The target is a putative RNA methylase from Thermoprotei.

Target sequence: MSIKVPYVPTPTSVAMEIIKRTKPRPGEVIVDAGAGECNIVIEAARRFELIGLGIEKDPVLVKRCLERINAEGLRGRVYVAWGDIFQFNYSIADIVYLYLGTDVNKELAPILFSTLKRGARVVSHDFEIPGYKPTEVGSVKGPLRGHKYYLYIKT

Starting minibinder: MITAEELAKKLSDKSKPVLIAEPEKDEDGKMNIYYLPIGDVEVEKINVKNLSDEEIRKLHDKILEAVKKGEKPEIKIKEE

In silico complex, binder last:
Amino acid sequence: MSIKVPYVPTPTSVAMEIIKRTKPRPGEVIVDAGAGECNIVIEAARRFELIGLGIEKDPVLVKRCLERINAEGLRGRVYVAWGDIFQFNYSIADIVYLYLGTDVNKELAPILFSTLKRGARVVSHDFEIPGYKPTEVGSVKGPLRGHKYYLYIKT
Amino acid sequence: MITAEELAKKLSDKSKPVLIAEPEKDEDGKMNIYYLPIGDVEVEKINVKNLSDEEIRKLHDKILEAVKKGEKPEIKIKEE
């Protein structure tokens, strides 16, 4: 028996409202950990005048991301790091956007919070980061459902 | 303004290679790969426009393996 589940991606507008809670300032660096084709990091860079960094380990998705960066005219403002989100130092980031799931967040958090600079903001879409207390929890209405966010500030 | 070289240096934890990519300025699907083994940042300009999914996966693995060894990747690009 096969089950067909309609795939409805989260609109970038929802992600932008969530990222807005980090109070982005022009020139800041946003990291999208697990960027896929970079839709979110591209729109955030454009909308909030940020420098964007997508982290993606799948080379096929990296290629698609580069094509989108080029098509959007964002060379020099949006970049892709090829690799696993667990292998990087996050000290460059002012803002980190996560949409990963609780188990992945748990594994990432020690690396993330040990390398982030003080005052950096982490916002996690839908999923808590176990072991850390958010400074803000809220929701954003999407077209099909409400979307939770959990905001953390590196102290 | 931050450069790919600066990003590569900042993202490194000094024990693992870092690969940063950005598109080349033309429409041919070229990309610039900046990599940092242990030492100075290197750049390789590679046309990926016509690479299949399998070929780009192999390219990634080849670059990463060479960089982990502290070597310059040997990238064979056929122009014919």

All structures and outcomes here come from computational prediction, and none has been measured in an experiment.

Problem 1. In the binder's first strand, Glu22 forms a salt bridge with target Arg75 and rests on target Tyr79, while loop residue Leu51 grazes target Lys63. What follows from Glu22 to Ile with Leu51 to His?

Solution. The variant ranks far lower than the parent sequence, the best design so far, and cannot be placed reliably on the target. Losing the salt bridge is a plausible cause, although His51 may contribute.

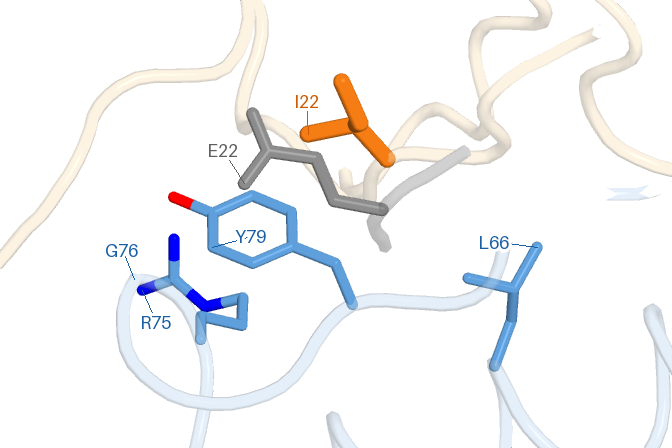
Glu22 to Ile near target Arg75 and Tyr79, with the old side chain gray, the new one orange and target residues blue. These views use one predicted model apiece and draw its polar contacts as dashes; the text follows the consensus of the predictions, so the two can differ.

Problem 2. Binder Leu11 contacts target Leu53, Phe88 and Asn89, and Asp13 skims target Gln87. In the first strand, Leu19 pairs backbones with target Trp82, and Ile20 lies against target Tyr79 and Ala81. How do Leu11 to Ile, Asp13 to Arg, Leu19 to Asp and Ile20 to Glu fare together?

Solution. Predicted affinity is much lower, and no dependable complex emerges. Placing two carboxylates against a largely nonpolar surface probably carries a desolvation cost, but the four effects cannot be separated.

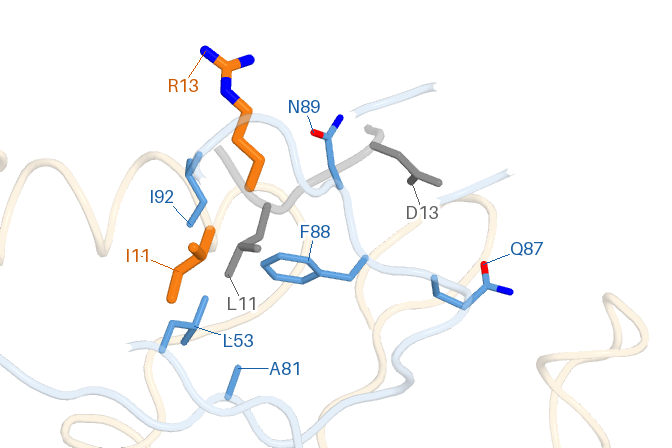
Leu11 to Ile and Asp13 to Arg near target Leu53, Gln87 and Phe88.

Problem 3. Binder Ala21 touches target Leu66 and hydrogen bonds with target Val80, backbone to backbone. What does Ala21 to Phe do?

Solution. It is predicted to be deleterious, leaving the binding geometry uncertain. Paired backbones hold this position close to the target, so there may be too little room for a ring.

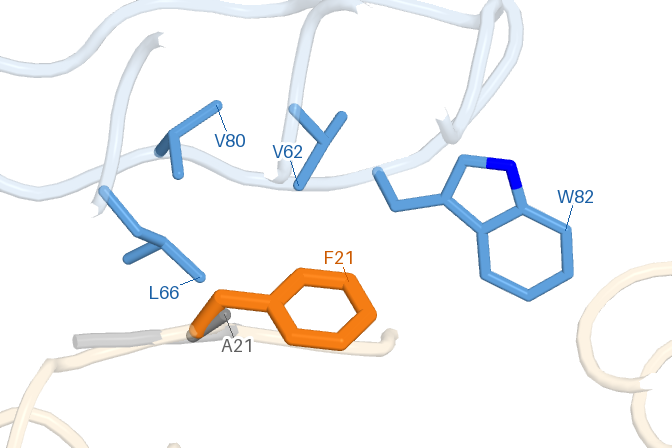
Ala21 to Phe beside target Leu66, Val80 and Trp82.

Problem 4. Leu11, in the binder's first helix, sits against target Leu53 and Phe88, and loop residue Lys16 meets target Gln87. What is the effect of Leu11 to Asp with Lys16 to Thr?

Solution. The pair ranks far lower and yields no trustworthy arrangement. A short, charged aspartate probably suits the hydrophobic patch poorly, though Thr16 could share the blame.

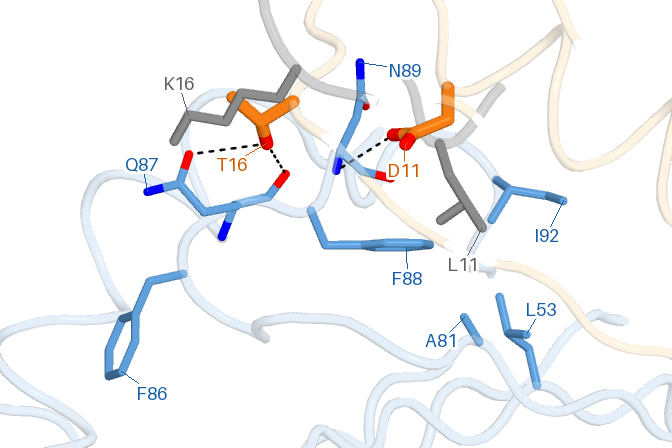
Leu11 to Asp and Lys16 to Thr near target Leu53, Gln87 and Phe88.

Problem 5. Binder Glu22 engages target Arg75 and Tyr79, and loop residue Val48 leans on target Lys63. Where does a variant with Glu22 to Tyr and Val48 to Asp rank?

Solution. It ranks lower, with its contacts unresolved. Tyrosine cannot supply the negative charge that pairs with the arginine, which may explain part of the decline.

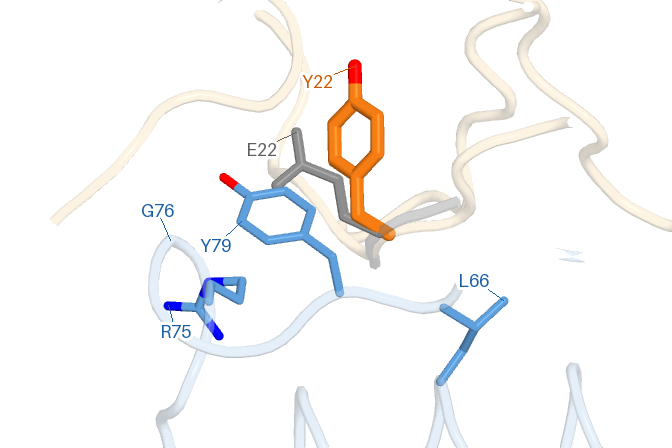
Glu22 to Tyr beside target Arg75 and Tyr79.

Problem 6. Besides touching target Leu53 and Phe88, binder Leu11 shares a backbone hydrogen bond with target Asn89. What happens with Leu11 to Ile alone?

Solution. The substitution is predicted to be neutral and is not kept. Ile11 preserves those contacts, as suits a similarly sized hydrophobe. The drop in the second variant therefore probably involves its other substitutions.

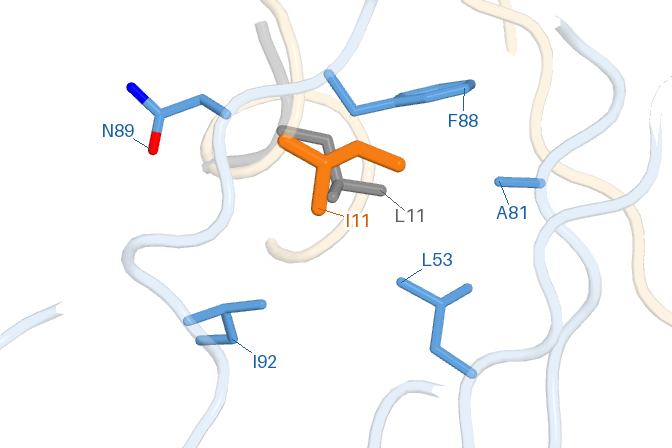
Leu11 to Ile among target Leu53, Phe88 and Asn89.

Problem 7. Binder Leu51 makes only glancing contact with target Lys63. How does Leu51 to Glu compare with the parent sequence?

Solution. Predicted affinity is lower, and the binder's placement becomes doubtful. So faint a contact does not explain this; perhaps leucine helps organize the loop before the binder's second helix.

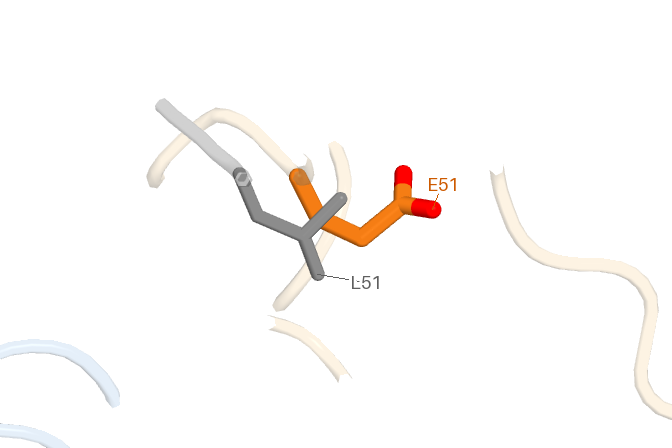
Leu51 to Glu, with no target residue near enough to draw.

Problem 8. Binder Asp13 brushes target Gln87. Pro23, in the first strand, nestles against target Ile69, Asn70 and Arg75, with a backbone hydrogen bond to the last. What comes of Asp13 to Asn with Pro23 to Val?

Solution. The variant ranks lower and lacks a reliable binding geometry. Proline's rigid ring may shape the strand to fit here, but neither substitution is tested alone.

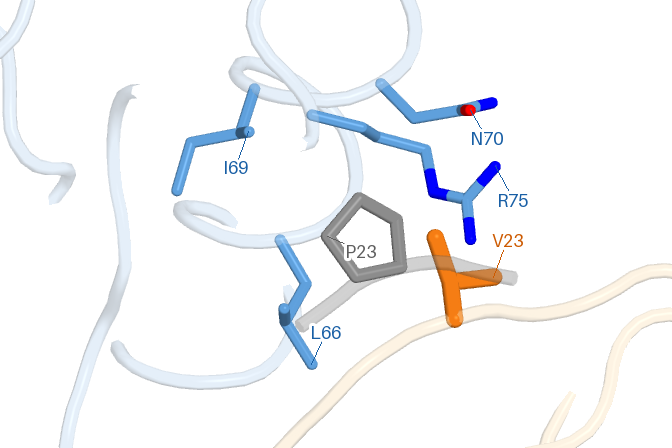
Pro23 to Val near target Ile69, Asn70 and Arg75.

Problem 9. In the binder's second helix, Ile56 contacts target Pro59, Val60 and Lys63, and His60 contacts target Pro59 and Trp82. What do Ile56 to Val and His60 to Tyr do?

Solution. Predicted affinity is about the same, so the parent sequence stays. Val56 reaches only target Pro59, while Tyr60 keeps both of histidine's partners. One flat ring seems able to stand in for another.

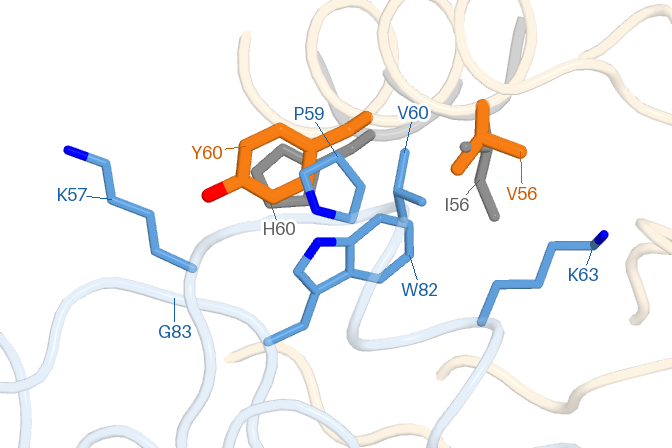
Ile56 to Val and His60 to Tyr facing target Pro59, Val60 and Trp82.

Problem 10. Binder Asp13 lies at the edge of target Gln87, and Glu22 pairs with target Arg75. Both charges are preserved by Asp13 to Glu with Glu22 to Asp. What results?

Solution. The exchange is predicted to be deleterious, and the complex is poorly defined. Aspartate may be too short to reach the arginine well. Every substitution at position 22 has come with another, however, so this remains an inference.

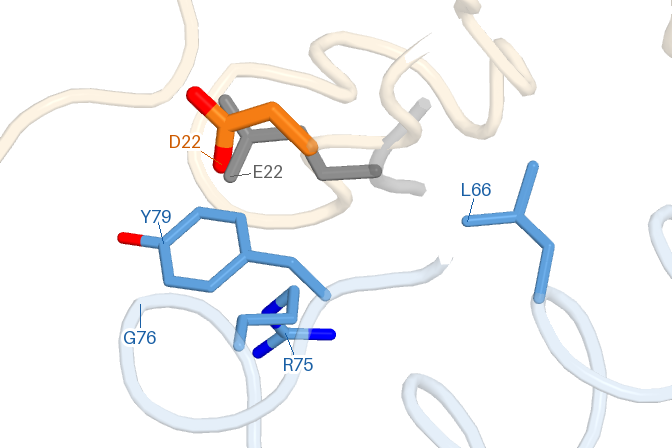
Glu22 to Asp near target Arg75 and Tyr79.

Problem 11. Binder Lys10 rests on target Ile92, and Leu11 on target Leu53 and Phe88. How do Lys10 to Ala and Leu11 to Val fare?

Solution. The variant ranks higher and becomes the parent sequence. Ala10 only grazes target Ile92. Val11 contacts target Phe88 and Ile92 and gives up the backbone bond to Asn89, while binder Leu7 now meets target Leu53. Smaller side chains may let the helix settle differently, though neither can be credited alone.

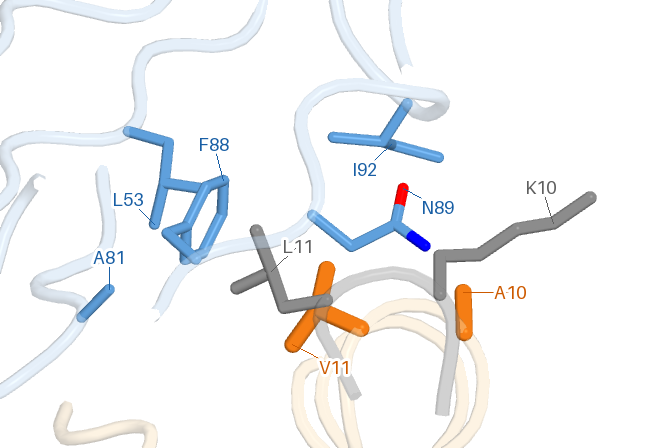
Lys10 to Ala and Leu11 to Val near target Leu53, Phe88 and Ile92.

Problem 12. Binder Lys16 skims target Gln87, Leu19 lies on target Trp82, Ala21 on target Leu66, and Ile56 on target Pro59. What follows from Lys16 to His, Leu19 to Gln, Ala21 to Gly and Ile56 to Leu?

Solution. This combination ranks far lower, with no credible placement. Polar glutamine and flexible glycine could strip packing from the first strand and loosen its pairing with the target.

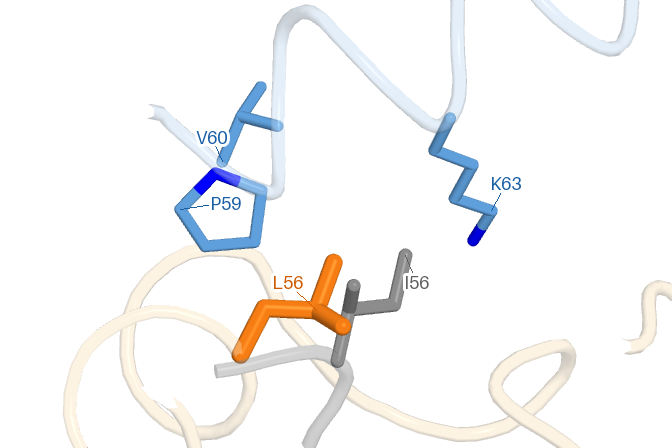
Ile56 to Leu beside target Pro59, Val60 and Lys63.

Problem 13. In the binder's second helix, Asp53 touches target Val60 and Ile56 touches target Pro59. What is the effect of Asp53 to Ala with Ile56 to Leu?

Solution. Predicted affinity is higher, and both are carried forward. Ala53 lightly contacts target Pro59 and Val60, Leu56 stays on that proline, and binder Glu24 and Asp26 gain backbone hydrogen bonds to target Asn70. Alanine may help by favoring the helix and removing charge beside nonpolar residues. Leu56 now looks an unlikely cause of the preceding drop.

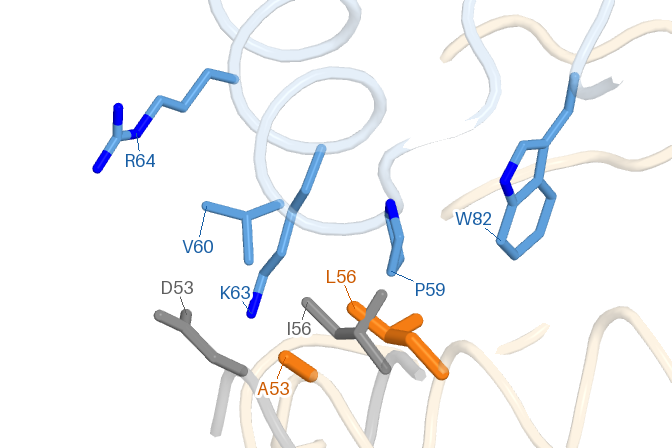
Asp53 to Ala and Ile56 to Leu facing target Pro59 and Val60.

Problem 14. Ile38 sits in a binder loop and has no lasting contact with the target. What does Ile38 to Asn do?

Solution. It is predicted to be beneficial and joins the parent sequence. Asn38 has no regular target partner either, and binder Asp26 loses its bond to target Asn70. The contacts do not explain the gain; a polar residue may simply suit this loop.

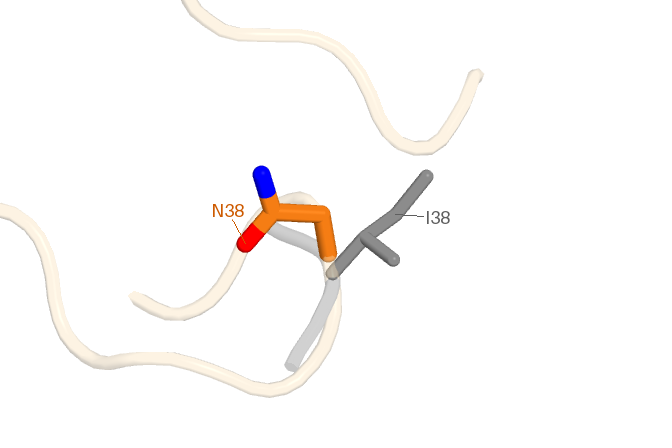
Ile38 to Asn, with no target residue within drawing range.

Problem 15. Binder Lys16 lies against target Gln87, and Glu24 brushes target Arg75. Leu64 and Val67, in the binder's second helix, lack persistent target contacts. Where do Lys16 to Phe, Glu24 to Asp, Leu64 to Val and Val67 to Ser leave the design?

Solution. It ranks higher, and all four are kept. Phe16 contacts target Gln87, Asp24 grazes target Asn70 and Arg75, and binder Leu7 leaves target Leu53. The ring may offer the glutamine a broader surface, but changes within the binder could matter as much.

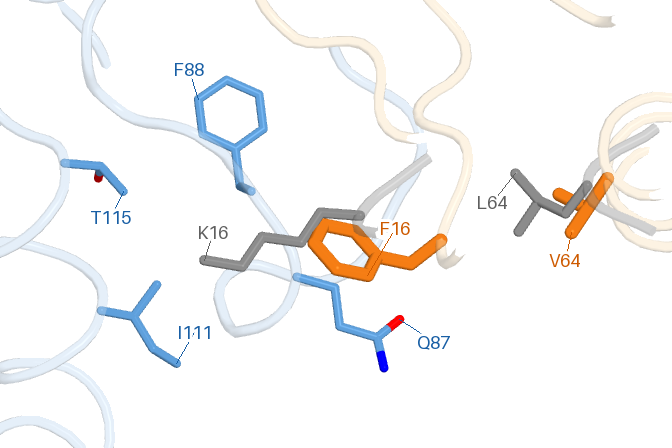
Lys16 to Phe and Leu64 to Val, shown with target Gln87 and Phe88.

Problem 16. Binder Lys49 makes a backbone hydrogen bond to target Lys63, which binder Leu51 only just reaches. What comes of Lys49 to Arg with Leu51 to Glu?

Solution. Predicted affinity is lower. Arg49 has no consistent target contact, and Glu51 now makes a backbone bond to target Lys63. Glu51 also ranks lower on its own, making it the likelier cause despite the nearby positive charge.

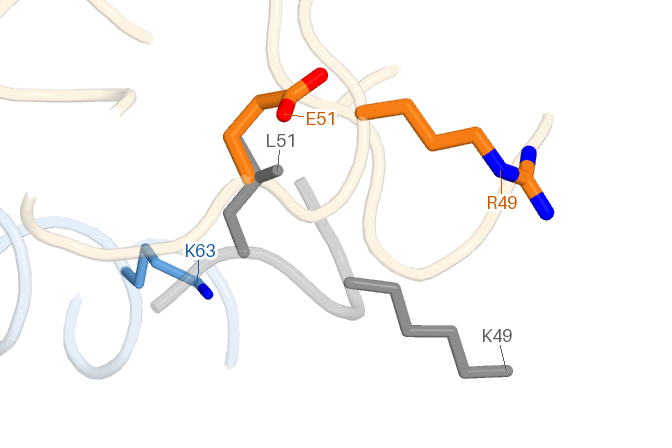
Lys49 to Arg and Leu51 to Glu near target Lys63.

Problem 17. Ile46, in the binder's third strand, has no regular target partner, while Val48 makes a backbone hydrogen bond to target Lys63. How do Ile46 to Val and Val48 to Ala fare?

Solution. The pair is predicted to be neutral and is not adopted. Ala48 keeps the bond, which presumably needs no large side chain. Binder Leu7 regains target Leu53, while binder Met31 loses target Trp82.

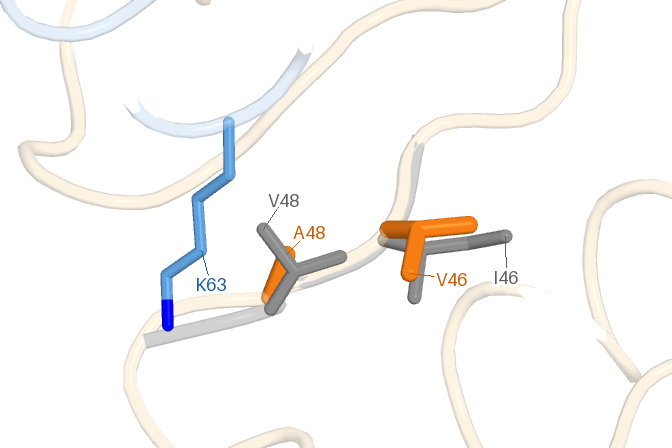
Ile46 to Val and Val48 to Ala, shown with target Lys63.

Problem 18. Binder Phe16 meets target Gln87, Leu19 pairs with target Trp82, and Glu22 engages target Arg75 and Tyr79; binder Asp40 has no stable target contact. What follows from Phe16 to Lys, Leu19 to Tyr, Glu22 to Gly and Asp40 to Lys?

Solution. The set is predicted to be strongly deleterious, and no clear binding mode remains. Glycine removes the salt bridge and may loosen the strand, in line with earlier losses involving position 22, though the other substitutions may add to the damage.

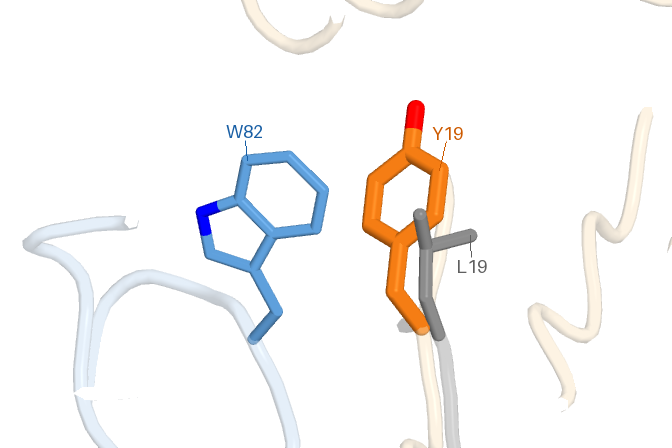
Leu19 to Tyr beside target Trp82.

Problem 19. Binder Leu7 contacts target Tyr79 and Ile92, and Leu56 contacts target Pro59 and Lys63. More lightly, binder Ala10 touches target Ser91 and Ile92, and Asp24 touches target Asn70 and Arg75. What do Leu7 to Trp, Ala10 to His, Asp24 to Gln and Leu56 to Gln do?

Solution. The variant ranks far lower. Trp7 adds target Val29 and Leu53, His10 rests on target Ile92, Gln24 grazes target Arg75, and Gln56 meets target Pro59 and Trp82. The binder shifts, and its Val48 loses the bond to target Lys63. Extra bulk on the first helix may push the interface out of alignment, even while creating local contacts.

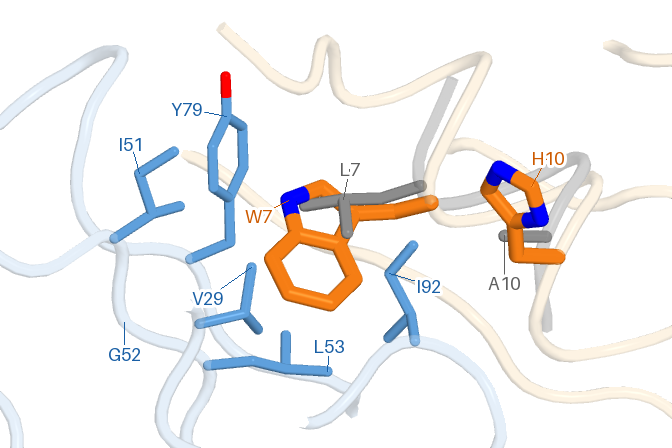
Leu7 to Trp and Ala10 to His among target Val29, Leu53, Tyr79 and Ile92.

The best design is the fifteenth variant, which ranks far higher than the start and has a confidently predicted interface. It carries Lys10 to Ala, Leu11 to Val, Lys16 to Phe, Glu24 to Asp, Ile38 to Asn, Asp53 to Ala, Ile56 to Leu, Leu64 to Val and Val67 to Ser.

Final sequence: MITAEELAKAVSDKSFPVLIAEPDKDEDGKMNIYYLPNGDVEVEKINVKNLSAEELRKLHDKIVEASKKGEKPEIKIKEE

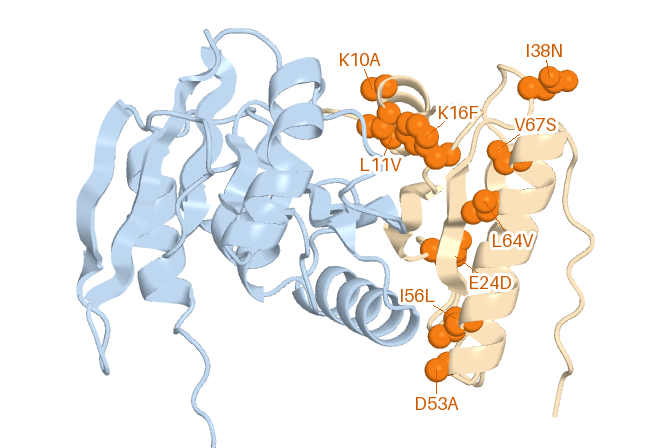
The final complex, with the target pale blue, the binder pale orange and side chains that differ from the start as orange spheres.

Against this target, the predictions favor a binder strand that pairs with the backbone of target Val80 and Trp82. That strand appears to want hydrophobic residues at 19 and 20, a small alanine at 21, glutamate at 22 for target Arg75, and proline at 23, although only position 21 is tested alone.

Around the strand, they favor aliphatic residues at binder 7 and 11 against the patch of target Tyr79, Phe88 and Ile92, with alanine at 10 and phenylalanine at 16 in the best combinations. The binder's second helix does well with nonpolar residues at 53 and 56 near target Pro59, and a ring at 60 beside target Trp82. Away from the interface, asparagine is preferred to isoleucine at binder 38.

The predictions argue against negative charge at binder 11, 19, 20 or 51, against glycine or aromatic substitutions in the pairing strand, and probably against added bulk at 7 and 10.